The target is a DUF1878 family protein from Neobacillus.

Target sequence: MDKYEMLAEKINMLEFHQKLLLEVVDHPSKKFTRLIIESGLSESEVNHFYSICDKLSKKLEEQKAEGYVYFHPLFDELSISMPDKLDIGQTIKACLSQNLYKSLFQEFEKVIEPS

Starting minibinder: SSELEKLKAKGKNLTPEDMMKVEDFMMKKFSLGIFSGKDRKEIVKAKIVIFRNPNPSREQKEEALKILKKKKEKYPQFALIFEILIMVAENMLQ

Co-folded model of the target and the binder:
């Protein structure tokens, strides 16, 4: 067995153990943390996501102060910029469950769930 | 879908209010995870040309139209939405 096959087998084992650990540790208040793990995001991708959310949160605050009530353009910016691996609907709900960027994702929740 | 059929039938007579309804329909589809990451980004790029850019270049309009036609073929279950967007993009090119 060559070293690439041995590494692939070790990675498969670690992924299986990770799945078992997620079943053991089920934390309802950690839905975004769980989404990171299940989506396979790297730390760099997570930091990039936070950077986008920081920028958009500042834009939202500025636009609200200017009297804006329509924020679909900010939602589009998130949708374009966020990692491909993340589902946008799941991400909004998961971030809200952990109080991450609450104002931002409360507005985006209105965009996707009007009733 | 009855609402989408009514919107399609309006053709060039779509009002800004009608366009908001089309946009709302698209946003709900993104939230359901139906459009995957790369497809989502391409569709949003086309959406921005149609809904957000006040003065898109001819190249931007042509690229949006190409994207929309490709996605219509890939997602025949949502053909009405893409047909409306294609109709709008073609009107912008005239």
């Amino acid at each position: 067995m060559d070293k690439y096959e041995m590494l692939a087998e070790k990675i498969n084992m670690l992924e299986f153990h990770q799945k078992l650990l997620l079943e053991v540790v089920d934390h309802p208040s950690k839905k975004f943390t769980r989404l990171i793990i299940e989506s396979g995001l790297s730390e760099s991708e997570v930091n990039h996501f936070y950077s986008i959310c920081d920028k958009l949160s500042k834009k939202l605050e500025e636009q609200k102060a200017e009297g804006y009530v329509y924020f679909h353009p900010l939602f589009d910016e998130l949708s374009i910029s966020m990692p491909d691996k993340l589902d946008i609907g799941q991400t909004i709900k998961a971030c809200l469950s952990q109080n991450l960027y609450k104002s931002l994702f409360q507005e985006f929740e209105k965009v996707i769930e009007p009733s | 879908s009855s609402e989408l059929e009514k919107l399609k039938a309006k053709g060039k007579n779509l009002t800004p209010e009608d366009m908001m309804k089309v946009e709302d329909f698209m946003m709900k589809k993104f939230s359901l995870g139906i459009f995957s990451g790369k497809d989502r980004k391409e569709i949003v790029k086309a959406k921005i040309v149609i809904f957000r850019n006040p003065n898109p270049s001819r190249e931007q309009k042509e690229e949006a139209l190409k994207i929309l036609k490709k996605k219509k073929e890939k997602y025949p279950q949502f053909a009405l939405i893409f047909e409306i967007l294609i109709m709008v993009a073609e009107n912008m090119l005239q």

All structures and effects described here are computed, not measured, and real binding may differ.

The first variant carries R52I, in helix 3 of the binder. The starting design, its parent, has no reliable placement on the target, so R52 has no known partners. After R52I, the binder is predicted to bind more loosely. The variant cannot be placed either, leaving the loss unexplained.

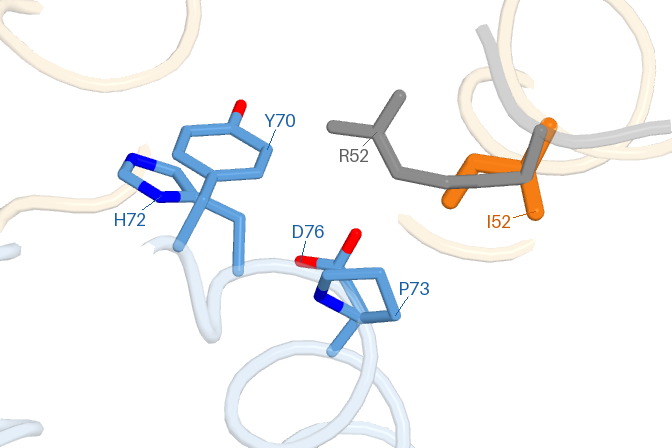
R52I near target Y70, H72, P73 and D76, with the old side chain gray, the new one orange and target residues blue. Here and below, any dashes link polar atoms that lie close in one sampled model; the text counts only contacts that most of the models share.

Next, R40Y and K41W replace neighboring basic residues in helix 3 with aromatics. Neither original has an assignable contact. With this pair, predicted binding goes down. The position of the binder stays uncertain, and neither mutation can be singled out.

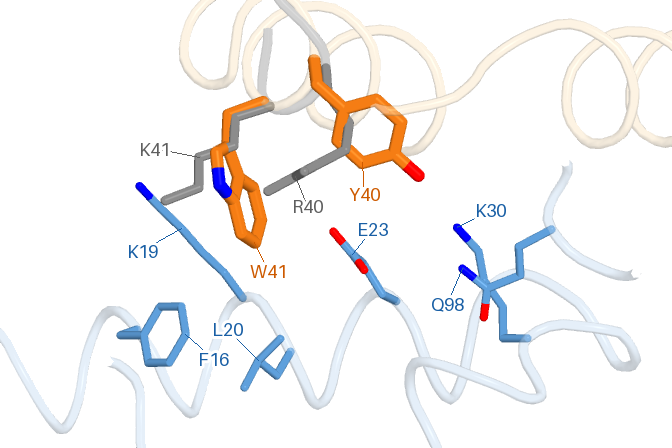
R40Y and K41W with target F16, K19, L20, E23, K30 and Q98, the old binder laid onto the new pose.

E23R reverses a charge in helix 2, where the glutamate's partners are unknown. Should E23R be made, recognition of the target is expected to deteriorate. No dependable pose emerges to show why.

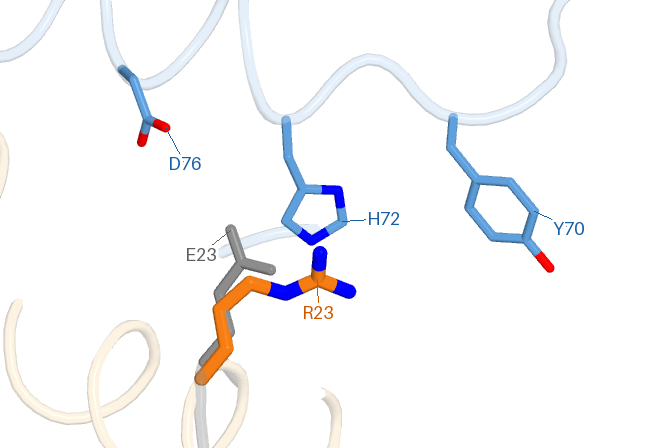
E23R beside target Y70, H72 and D76.

M27F in helix 2 comes together with K41E in helix 3, again at positions without established contacts. It would seem that the pair leaves predicted affinity lower. The binder still does not settle on a site, and the added ring cannot be judged apart from the charge reversal.

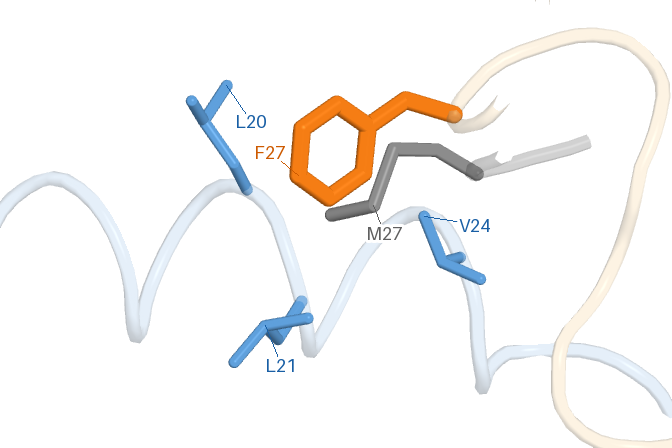
M27F with target L20, L21 and V24, the old binder laid onto the new pose.

S31F puts a large ring in place of a helix 2 serine with no known partner. When S31F is introduced, the modelled complex is about as strong as before. F31 rests against target I88, but that nonpolar contact brings no clear gain, and the starting design remains the parent.

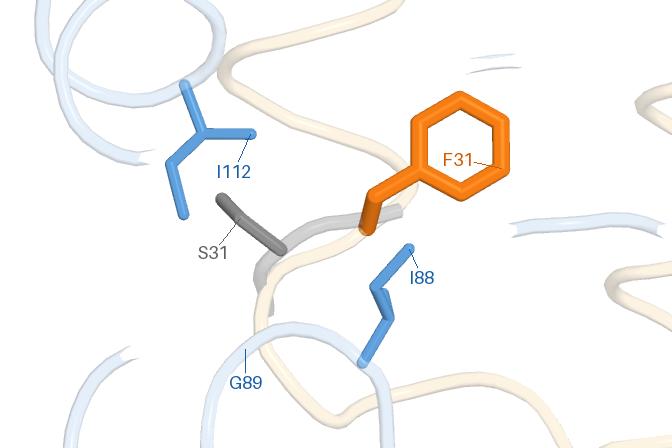
S31F near target I88, G89 and I112.

E23D shortens an acid in helix 2, while K45R exchanges one base for another in helix 3. Neither original residue can be placed against the target. After these mutations, the binder is predicted to bind tighter. It now adopts a defined pose: D23 hydrogen-bonds to target Y70 and lies against H72, and R45 leans on target I80. The shorter acid may suit the spacing to the tyrosine, and arginine may cover the isoleucine better, but their shares cannot be separated. This variant becomes the parent.

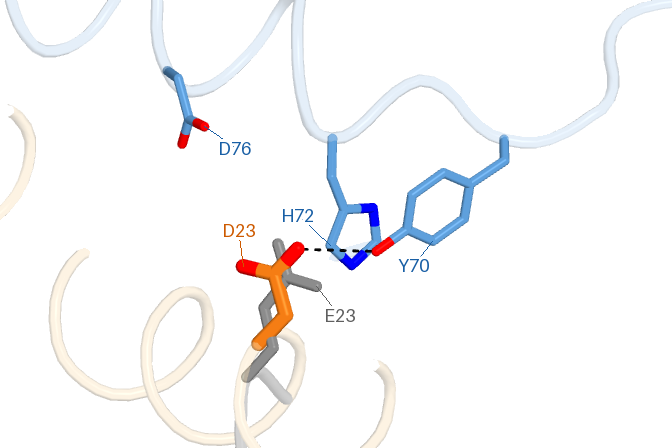
E23D with target Y70, H72 and D76.

K41L alters a helix 3 lysine that touches target I80 and D84, forms a salt bridge with D84 and hydrogen-bonds to the M82 backbone. With K41L, computed binding drops sharply. The pose is no longer reliable. Leucine can make neither polar bond, so the lysine's charged tip probably helps anchor the binder to this target loop.

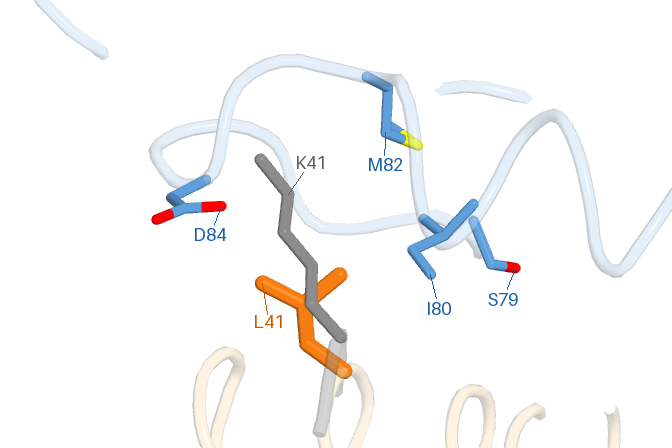
K41L among target S79, I80, M82 and D84.

F30R changes a helix 2 phenylalanine that only grazes target D87, I88 and G89. Should F30R be made, recognition is predicted to deteriorate greatly. The binder loses its defined placement. Such light contacts hardly account for this; the ring may support the binder's own fold, or a charge may be poorly tolerated beside target I88.

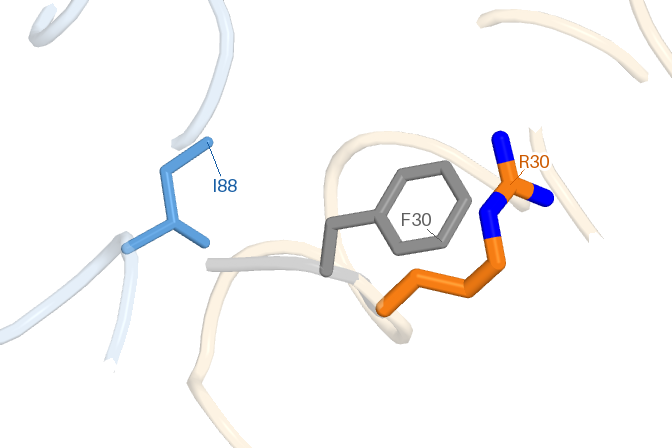
F30R next to target I88.

K29L replaces a helix 2 lysine that has no lasting contact with the target. It would seem that K29L leaves predicted affinity much higher. L29 makes no persistent contact either, but its neighbors gain some: binder D24 meets target V111, M27 meets F108, and F30 meets F75. The effect appears indirect, perhaps because leucine steadies helix 2 or its packing within the binder, seating it against the target's hydrophobic side chains. K29L joins the parent.

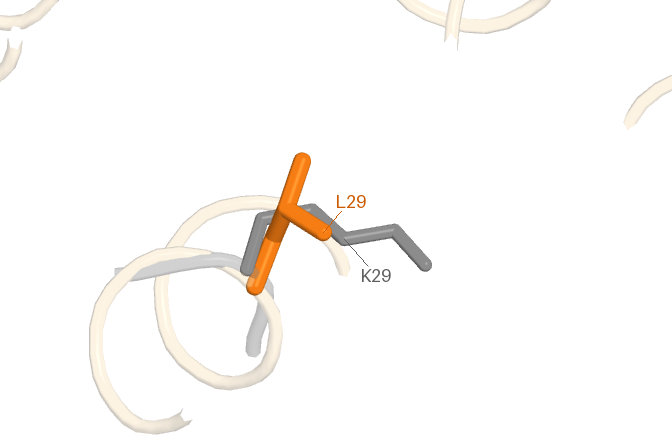
K29L, with no target residue near enough to be drawn.

R40Y is now tried alone. In the parent, R40 hydrogen-bonds to the backbone of target S79 and L86 and sits against M82 and I88. When R40Y is introduced, the modelled complex is far weaker. No trustworthy pose remains. Arginine can offer hydrogen bonds to several backbone carbonyls at once, which a rigid tyrosine with a single hydroxyl probably cannot match.

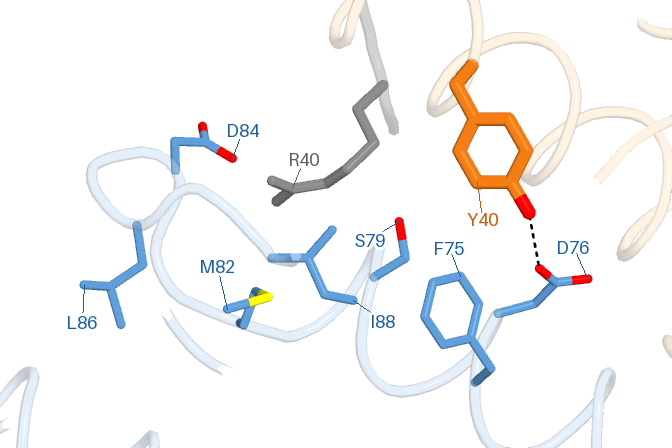
R40Y with target F75, D76, S79, M82, D84, L86 and I88.

R45D reverses the charge of the helix 3 arginine that lies on target I80. After R45D, the binder is expected to bind much more loosely. Its placement becomes uncertain. Aspartate is probably too short to cover I80, and its charge may be unwelcome on a target surface that includes D76 and D84.

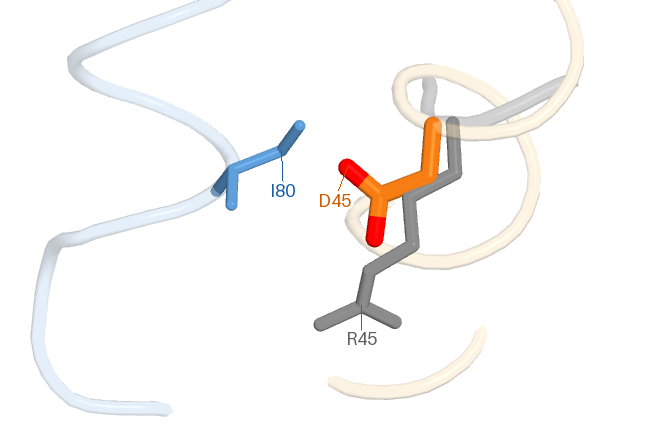
R45D beside target I80, the variant laid onto the earlier design's pose.

M20S and D24L both fall in helix 2. M20 rests on target Y70, while D24 hydrogen-bonds to target H72 and touches V111. With the two together, predicted binding goes down. S20 has no stable partner, and L24 keeps the V111 contact but not the hydrogen bond. Binder D23, M27 and K28 also lose touch with target H72, F108 and P114, respectively. Either the uncovered tyrosine or the missing bond could be responsible.

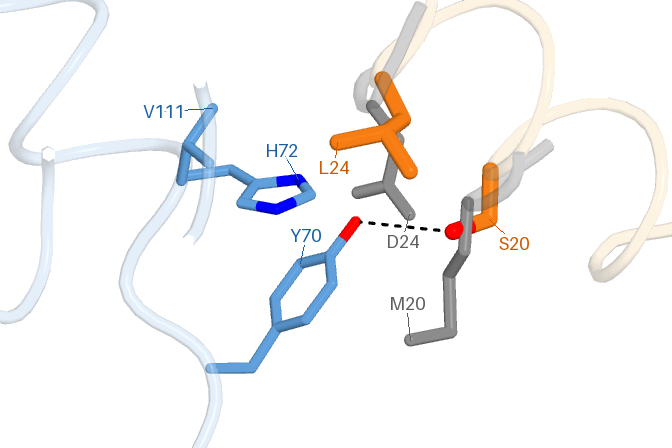
M20S and D24L with target Y70, H72 and V111.

R52K keeps the positive charge at a helix 3 position where arginine lies against target H72 and P73 and forms a salt bridge with D76. Should R52K be made, recognition is expected to deteriorate. K52 only brushes target Y70 and D76. Binder R40 gains contact with target S79, but V44 loses it, and K28 leaves target P114. Charge alone seems insufficient: arginine's reach and flat guanidinium group probably let it pack and pair at once.

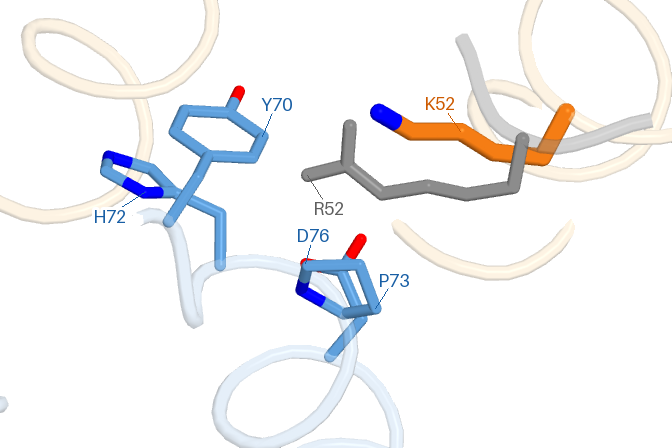
R52K near target Y70, H72, P73 and D76.

S31L enlarges the helix 2 serine, which in the current parent touches target I112. It would seem that S31L leaves computed affinity higher. L31 keeps that contact and also reaches target F75. Binder R40 gains a hydrogen bond to the target's M82 backbone, although K41 loses one to the I80 backbone, and K28 and I48 slip off target P114 and I80, respectively. Leucine probably fills a hydrophobic gap that serine leaves open. The earlier S31F was made in a different parent, so the two are not directly comparable. S31L is carried forward.

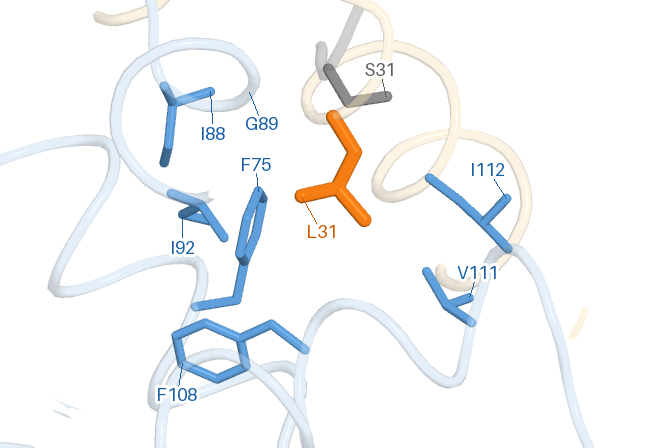
S31L with target F75, I88, G89, I92, F108, V111 and I112.

M27W alters the helix 2 methionine nestled among target H72, F75, F108 and V111. When M27W is introduced, the predicted complex is weaker. W27 touches target F75, I88 and F108 and hydrogen-bonds to the F108 backbone, but gives up H72 and V111. Binder F30 and L31 both lose contact with target F75. The bulky ring appears to crowd out its neighbors where flexible methionine fits alongside them.

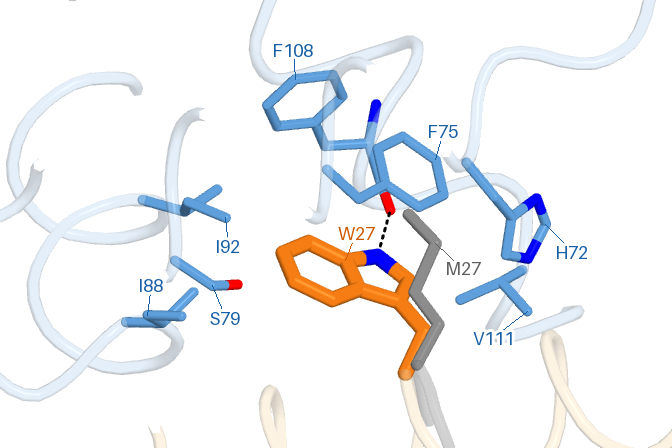
M27W among target H72, F75, S79, I88, I92, F108 and V111.

R52L puts a nonpolar side chain in place of the arginine that contacts target H72 and P73 and pairs with D76. After R52L, the binder is predicted to bind far more loosely. L52 makes only glancing contact with target D76, while binder V44 and I48 come away from target S79 and D76, respectively. Leucine lacks both arginine's reach and its charge, which may explain why it fares worse than lysine did.

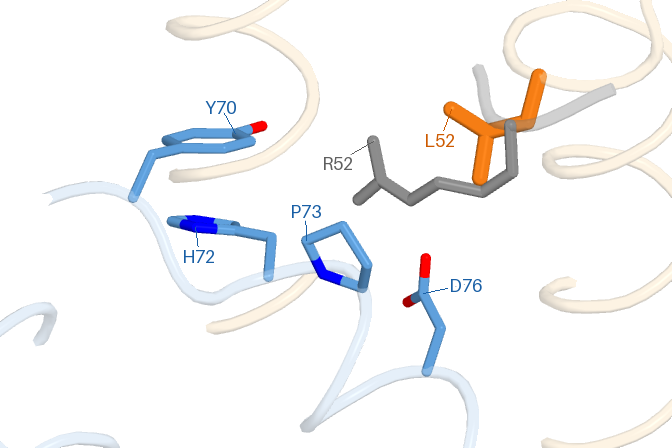
R52L near target Y70, H72, P73 and D76.

The best design combines E23D, K29L, S31L and K45R. It has a well-defined modelled interface and is predicted to bind far better than the starting design.

Final sequence: SSELEKLKAKGKNLTPEDMMKVDDFMMKLFLLGIFSGKDRKEIVRAKIVIFRNPNPSREQKEEALKILKKKKEKYPQFALIFEILIMVAENMLQ

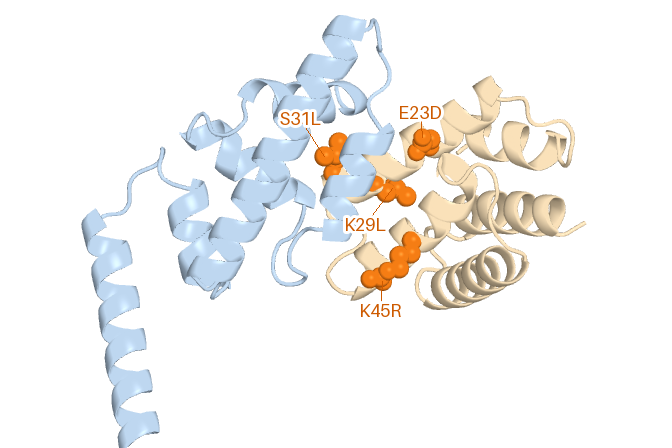
The whole final complex, with the target pale blue, the binder pale orange and side chains that differ from the start as orange spheres.

Against this target, the predictions favor a binder with one helix covering the hydrophobic patch around target F75, F108, V111 and I112. That calls for flexible methionine at binder position 27, phenylalanine at 30 and leucine at 31, supported by leucine at 29 outside the interface. At the edge of the patch, binder M20, D23 and D24 engage target Y70 and H72, although the mutations there were mostly tried in pairs.

On the other helix, the predictions favor long, basic side chains: binder R40 for the target backbone from S79 to L86, K41 for target D84, R45 over target I80, and R52 for target H72, P73 and D76. Binder K47 also pairs with target D76, and V44 and I48 pack nearby, but these were not varied. The predictions disfavor hydrophobic or aromatic replacements for binder R40, K41 and R52, even lysine at 52, an acid at 45, arginine at 23 or 30, and tryptophan at 27.